Student: Which surface does the binder cover? The target is the HTH LytTR-type domain-containing protein from Chitinophaga caeni, possibly just one domain of it: MSSRISYFYRDGNNVFIRLITGDDYILNQSLDAIETRLDNRYFFRVTRYMIANHDAIIAYHPLKHGKLGLTLRPEYREPVYVSKPTARKFKQWFEV

The starting binder is a nanobody: QVQLVETGGGLVQAGGSLRLSCAASGRTSGIKAMAWFRQAPGTEREFVALITDDGITIYADSVKGRFVISRDNDKNMAYLQMNSLKSEDTAIYYCGASLLDFLFGFDIDGAFYYWGQGTQVTVSS

Folding the sequences together gives this model.
């Protein structure tokens, strides 16, 4: 059974680790702190509240005003967008 | 090369507390993380809590706010303070140790090669 990390996300005062299975674990670090410890080849800060594993991003699609919508595995409870200022760096990272 | 010994288990009423200890010995200098797992009869071993050598903690959702993991790196000890115990916490609790940097995409269950023999925790309702 796979326990691989799909993404880290913040919800309220807690940061969670979500596995590919959909299971959640609670992390005692902010997303900013954990971002500095992650391998940037495999993880990207897709939005202020989420750092996603490359393998967790099934697809992205362009939206109005330069944003990108993400299709994640497992699905997050609400739509996840990459902002316009981040979109070019995201595409370069994801498509390598 | 690393031996782990758990202590502190026992029988406790629901709502009560226990503190588990795990002592590591042998070639302990490479330990990057210590963790607690548990297994109830007829189930697979499940992750409970983990602490890294630099203090990052991870908890299963089922124990959040009730269990606290801590570590004394100088003594190669890990501790699990279990509060507000429920009957579903009844299990054998195993200490595990990993030489791998756990947070960087590795499988949580596959990262722990060293295990103790376990200590029984029984929560009576």
């Amino acid at each position: 059974m796979s326990s691989r990390i799909s993404y880290f996300y913040r919800d309220g005062n807690n940061v969670f680790i979500r596995l590919i299975t959909g299971d959640d674990y609670i992390l005692n670090q902010s997303l900013d702190a954990i971002e500095t410890r992650l391998d940037n080849r495999y993880f990207f800060r897709v939005t202020r509240y989420m750092i996603a594993n490359h393998d967790a991003i099934i697809a992205y699609h362009p939206l109005k005003h330069g944003k990108l919508g993400l299709t994640l595995r497992p699905e997050y409870r609400e739509p996840v967008y990459v902002s316009k200022p981040t979109a070019r760096k995201f595409k370069q990272w994801f498509e390598v | 090369q690393v031996q782990l010994v758990e202590t502190g288990g026992g029988l406790v009423q629901a709502g009560g507390s226990l503190r588990l200890s795990c002592a590591a010995s042998g070639r302990t200098s490479g330990i990057k993380a210590m963790a607690w797992f548990r297994q109830a009869p007829g189930t697979e071993r499940e992750f409970v809590a983990l602490i890294t050598d630099d203090g990052i903690t991870i908890y299963a959702d089922s124990v959040k706010g009730r269990f606290v993991i801590s570590r004394d790196n100088d003594k190669n000890m890990a501790y699990l303070q279990m509060n507000s115990l429920k009957s579903e916490d009844t299990a054998i609790y195993y200490c595990g140790a990993s030489l791998l940097d756990f947070l960087f995409g590795f499988d949580i269950d596959g990262a722990f090669y060293y295990w103790g023999q376990g200590t029984q925790v029984t929560v009576s309702s």

Tutor: It covers the target's strand residues I17 and Y25 to L27, the adjoining N28 and Q29, a patch around helix residue R37, and the N-terminal loop around S3. The nanobody's CDR2 runs alongside the strand, while CDR3 reaches R37, L38 and S3. Numbering is sequential along each chain, not an antibody scheme. All structures and binding effects here are model predictions, so experiments might show something different.

Student: Call the best design so far the template, with every mutation made in the binder. What does T57P in CDR2 do?

Tutor: It is predicted to be damaging. T57 hydrogen-bonds to the target's N28 through both backbone and side chain, whereas the variant has no reliable pose. Proline lacks a backbone NH and restricts the chain, which probably disturbs that pairing.

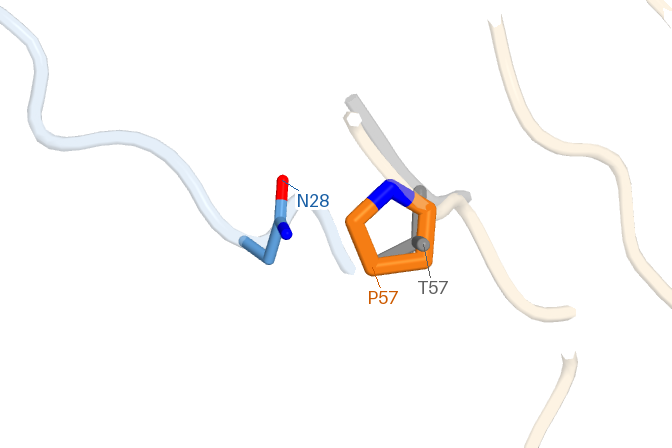
T57P overlaid on the template's pose near the target's N28, with the old side chain gray, the new one orange and target residues blue. In every panel, a dashed line is a polar contact in that particular model; the discussion ignores those that don't recur across predictions.

Student: What about D54P with Y59F, both in CDR2?

Tutor: That variant is a poorer predicted binder, and its placement is uncertain. In the template, D54 forms a salt bridge with the target's R37, and Y59 pairs backbone to backbone with I26. Phenylalanine could keep that pairing, while proline cannot supply the charge, but neither mutation is tested alone.

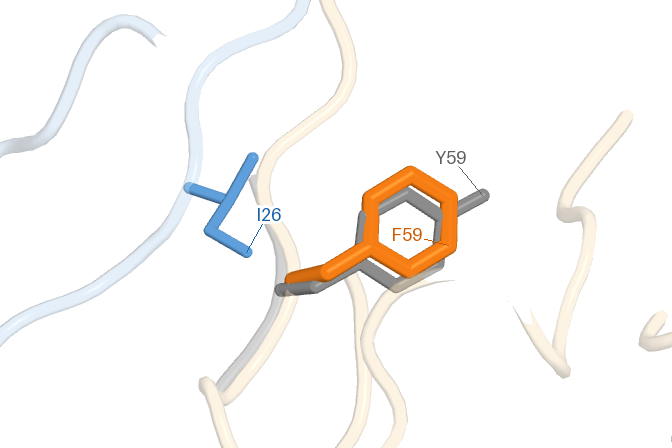
Y59F beside the target's I26.

Student: And T57G with L103S in CDR3?

Tutor: Together they are predicted to be damaging, with no dependable pose. Glycine may loosen the segment bonded to the target's N28. Serine puts a polar group where leucine grazes the target's nonpolar I5, F8, I34 and L38. Either could be responsible.

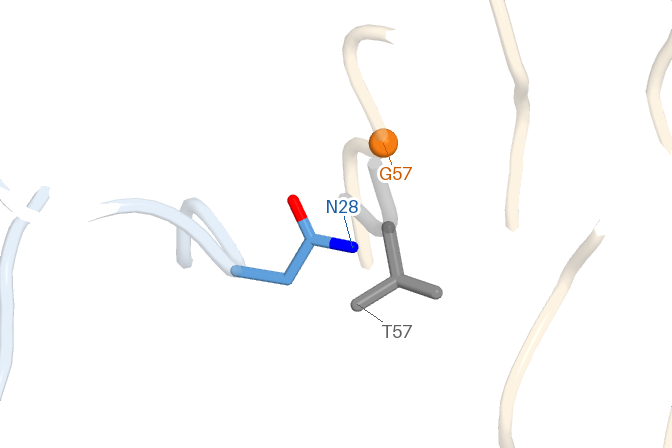
T57G beside the target's N28.

Student: How does I56Y in CDR2 fare?

Tutor: It gives a poorer predicted binder. I56 rests against the target's Q29 and R37, and with tyrosine the complex cannot be placed with confidence. The ring may be too bulky for that space.

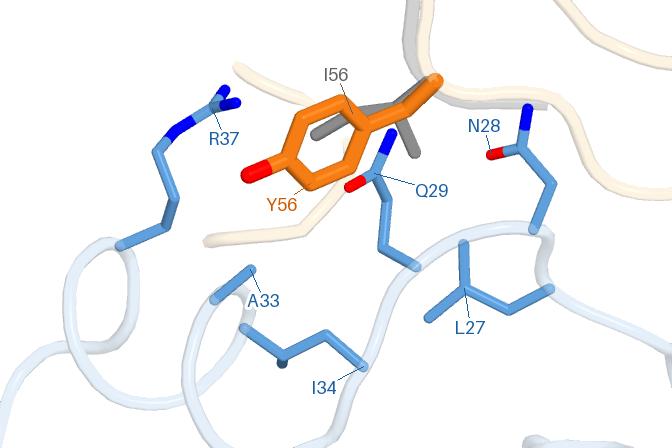
I56Y among the target's L27, N28, Q29, A33, I34 and R37.

Student: Suppose CDR2 takes I58W and Y59M.

Tutor: The pair is predicted to be damaging, and no trustworthy pose emerges. I58 nestles among the target's I17, Y25 and L27, where tryptophan might not fit. Y59 bonds to I26 through its backbone, which methionine could also do, though its share of the loss is unknown.

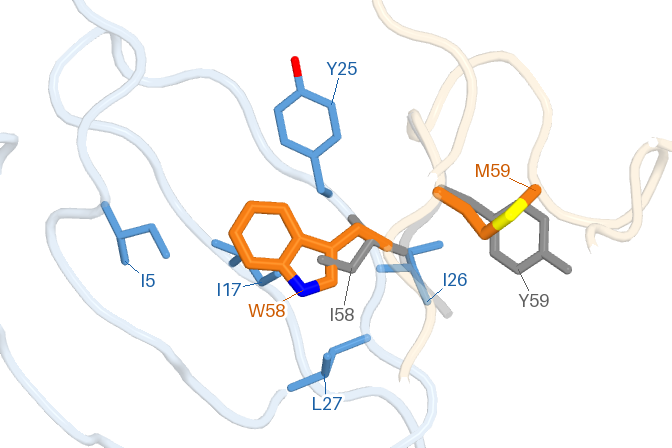
I58W and Y59M near the target's I5, I17, Y25, I26 and L27.

Student: What happens with D109F in CDR3?

Tutor: This is a better predicted binder, and it becomes the template. Aspartate hydrogen-bonds to the target's S3, while phenylalanine lies against both S3 and Y25. The binder's neighboring I108 also gains contact with the target's I5. Covering Y25 with a nonpolar ring seems to be worth more than the polar bond.

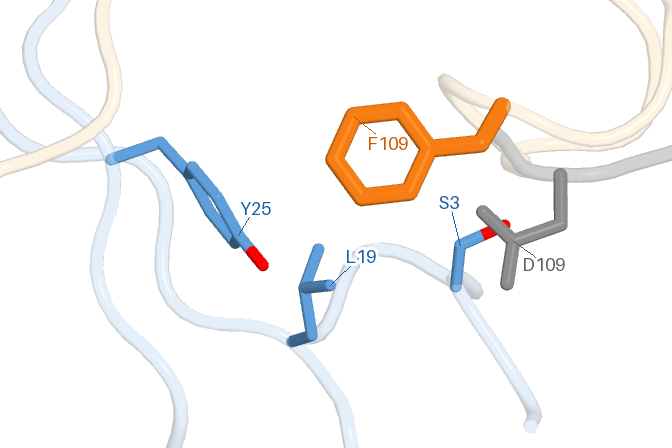
D109F with the target's S3, L19 and Y25.

Student: And F109Y at that same position?

Tutor: The added hydroxyl is predicted to be damaging, so phenylalanine stays. Tyrosine still touches the target's S3, but exchanges packing against Y25 for a hydrogen bond to it. A hydroxyl must give up water to make such a bond, and this site appears to prefer nonpolar contact.

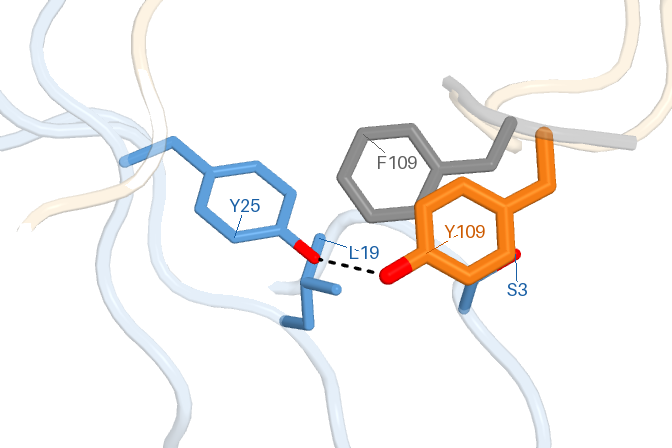
F109Y with the target's S3, L19 and Y25.

Student: Back in CDR2, what does I56E do?

Tutor: It makes a much poorer predicted binder, without a credible pose. A negative charge near the target's R37 might look attractive, but the binder's D54 already pairs with that arginine. Glutamate probably sacrifices isoleucine's packing against Q29 and R37 while crowding like charges together.

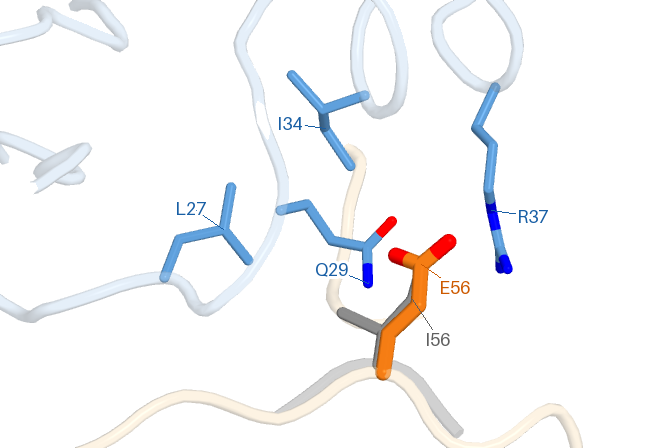
I56E overlaid on the template's pose near the target's L27, Q29, I34 and R37.

Student: What about I108L in CDR3?

Tutor: It is predicted to be highly advantageous, and it joins F109 in the template. Isoleucine contacts the target's I5, L19 and Y25. Leucine keeps these, reaches I17, and makes a backbone-to-backbone hydrogen bond with S3. The two side chains are the same size, so shape is the likely explanation: branching farther from the backbone may let leucine settle into the hydrophobic patch while the main chain lines up with S3.

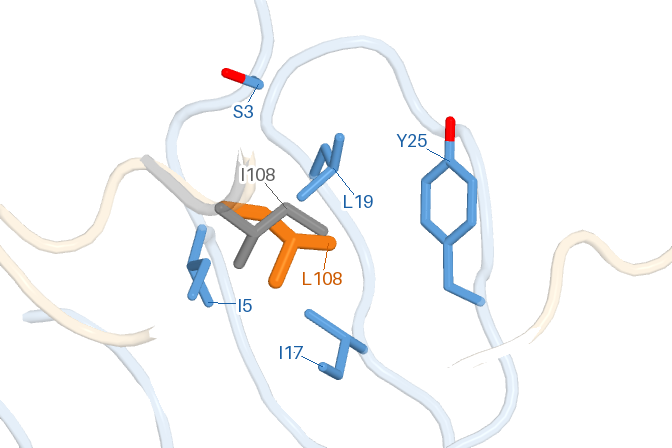
I108L among the target's S3, I5, I17, L19 and Y25.

Student: How do F102P and F106G, both in CDR3, fare together?

Tutor: They yield a better predicted binder, and both are carried forward. F102 only brushes the target's I34 and R37, and proline instead brushes I5. Glycine at 106 gives up the ring's contacts with Y42 and F43 but keeps the backbone bond to I5.

The rest of the loop adjusts. The binder's L103 moves from R37 and L38 to F8, F104 gains packing against L38 and a backbone bond with D39, and D107 loses its packing against S3. Proline's stiffness and glycine's freedom may allow a better-fitting loop, but neither can be credited separately.

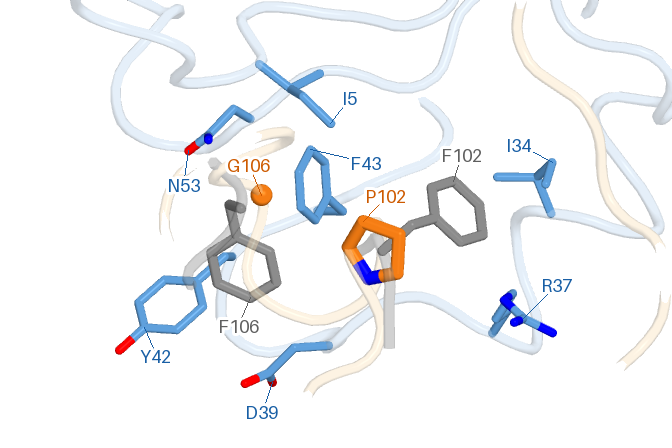
F102P and F106G with the target's I5, I34, R37, D39, Y42, F43 and N53.

Student: What comes of T57A in CDR2 with A111V in CDR3?

Tutor: The combination is predicted to be damaging. Alanine keeps the backbone bonds to the target's N28 and touches it, but lacks threonine's side-chain bond. The binder's I58 loses contact with Y25, while L108 picks up I17, a contact that comes and goes between models. Position 111 has no lasting contact with either side chain, so any effect there is presumably indirect.

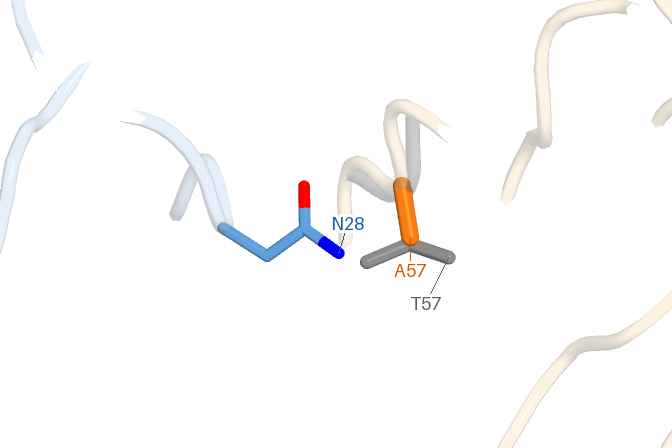
T57A next to the target's N28.

Student: And T52Y in CDR2?

Tutor: A poorer predicted binder results. Threonine only skims the target's R37, whereas tyrosine leans against it, and the binder's F109 gains contact with L19. These added contacts do not explain the decline.

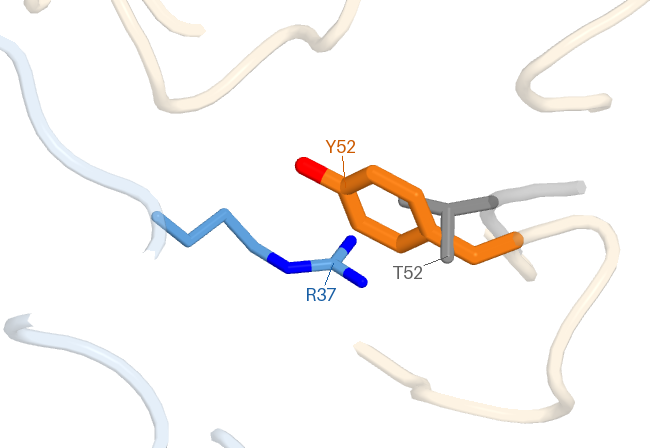
T52Y beside the target's R37.

Student: What does T57A do by itself?

Tutor: It is predicted to be tolerated, with no clear gain, so the template keeps threonine. Only the backbone-to-backbone bond with the target's N28 remains at this position. The binder's I58 and A60 lose Y25, while D61 meets I26. The hydroxyl therefore looks dispensable, suggesting that the earlier loss involves A111V, alone or in combination.

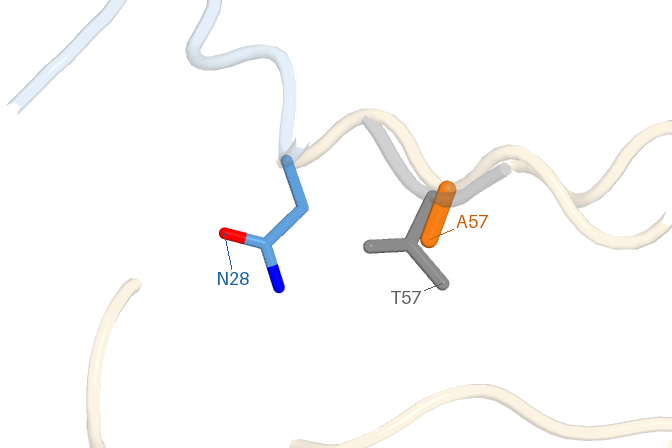
The single mutation T57A at the target's N28.

Student: How about I56V?

Tutor: Valine is predicted to be tolerated, leaving the template unchanged. It keeps contact with the target's Q29 but not R37, which the binder's L103 now touches, and L108 reaches I17. Given tyrosine and glutamate earlier, this position seems to suit a compact nonpolar side chain.

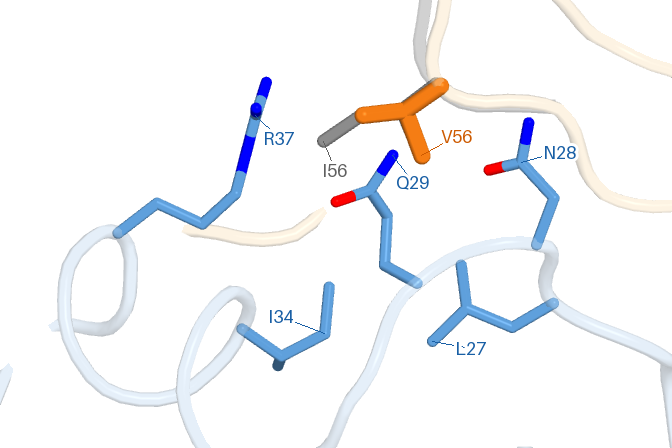
I56V among the target's L27, N28, Q29, I34 and R37.

Student: What if I58V is combined with F109D?

Tutor: That is predicted to be severely damaging. Valine retains the target's I17 and Y25 but falls short of L27. Aspartate keeps the S3 contacts but loses Y25, and the binder's L108 loses L19. A new backbone bond from the binder's D61 to D24, and contact between D107 and R4, apparently cannot compensate. F109D reverses an earlier gain, so it probably contributes, but the cost of I58V alone is unknown.

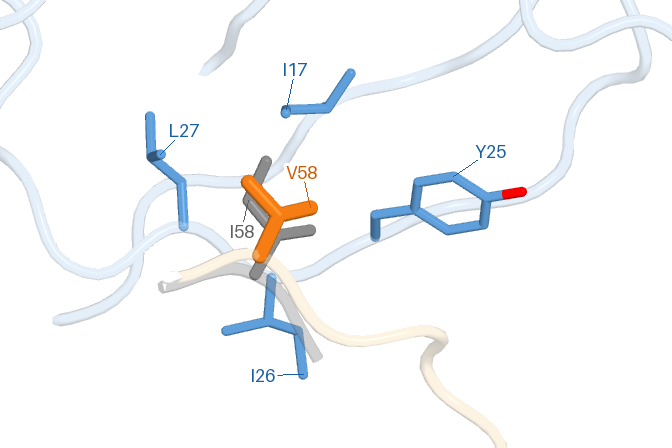
I58V with the target's I17, Y25, I26 and L27.

Student: And D107R in CDR3?

Tutor: It is a poorer predicted binder. Aspartate hydrogen-bonds to the target's S3, whereas arginine lies against R4, bringing positive charges together. The binder's F104 also loses its backbone bond with D39, though L108 gains I17. Repulsion and the lost bonds are plausible causes.

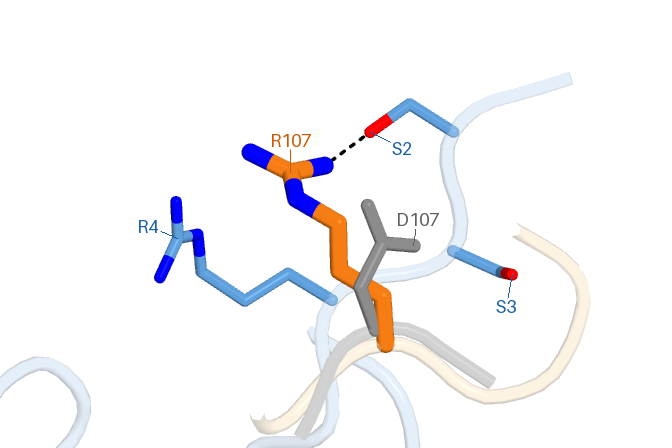
D107R near the target's S2, S3 and R4.

Student: What about L103A with F109D?

Tutor: This variant is a far poorer predicted binder, with no well-defined pose. In the template, L103 contacts the target's F8, and F109 lies against S3 and Y25 while its backbone bonds to S3. Both mutations remove nonpolar bulk, which likely weakens CDR3's hold, although their effects cannot be separated.

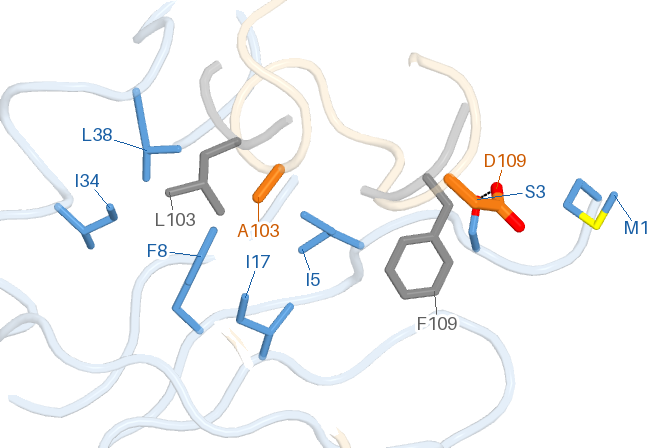
L103A and F109D with the target's M1, S3, I5, F8, I17, I34 and L38.

Student: Which design is best overall?

Tutor: The template carrying D109F, I108L, F102P and F106G, all in CDR3. It is a much better predicted binder than the start, with a confidently modelled interface. Its sequence is: QVQLVETGGGLVQAGGSLRLSCAASGRTSGIKAMAWFRQAPGTEREFVALITDDGITIYADSVKGRFVISRDNDKNMAYLQMNSLKSEDTAIYYCGASLLDPLFGGDLFGAFYYWGQGTQVTVSS

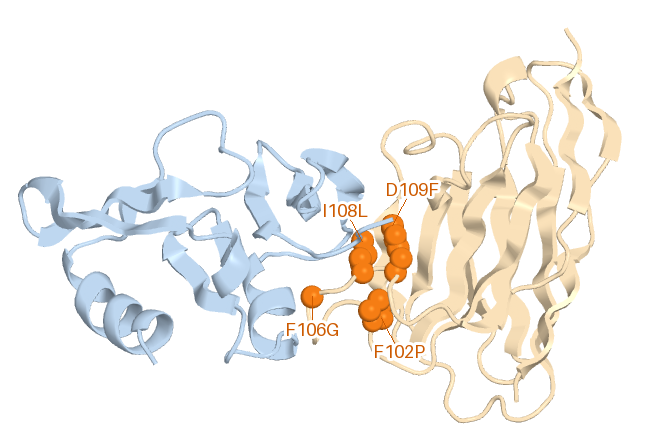
The final complex, with the target pale blue, the binder pale orange and side chains that differ from the start as orange spheres.

Student: So what does this target want from a binder?

Tutor: The predictions favor nonpolar side chains of the proper shape over the target's I5, I17, L19, Y25 and L27. That means leucine at binder position 108 and phenylalanine at 109, with I58 retained and framework residues F47 and A60 also covering Y25. Position 56 suits isoleucine or valine. L103 and F104 cover the target's F8 and L38, in a loop that does better with P102 and G106 together.

Backbone hydrogen bonds run through the favored interface: the binder's G55 and T57 to N28, Y59 to I26, F104 to D39, G106 to I5, and positions 108 to 110 to S3. Position 57 accepts threonine or alanine. Acidic side chains complement the target where the binder's D54 and D101 pair with R37 and D107 bonds to S3.

The predictions argue against proline at 57, tyrosine at 52 or 56, glutamate at 56, arginine at 107 beside the target's R4, and aspartate or tyrosine at 109. They also suggest caution about resizing I58, shrinking L103, or introducing D54P or A111V, though those mutations appear only in combinations.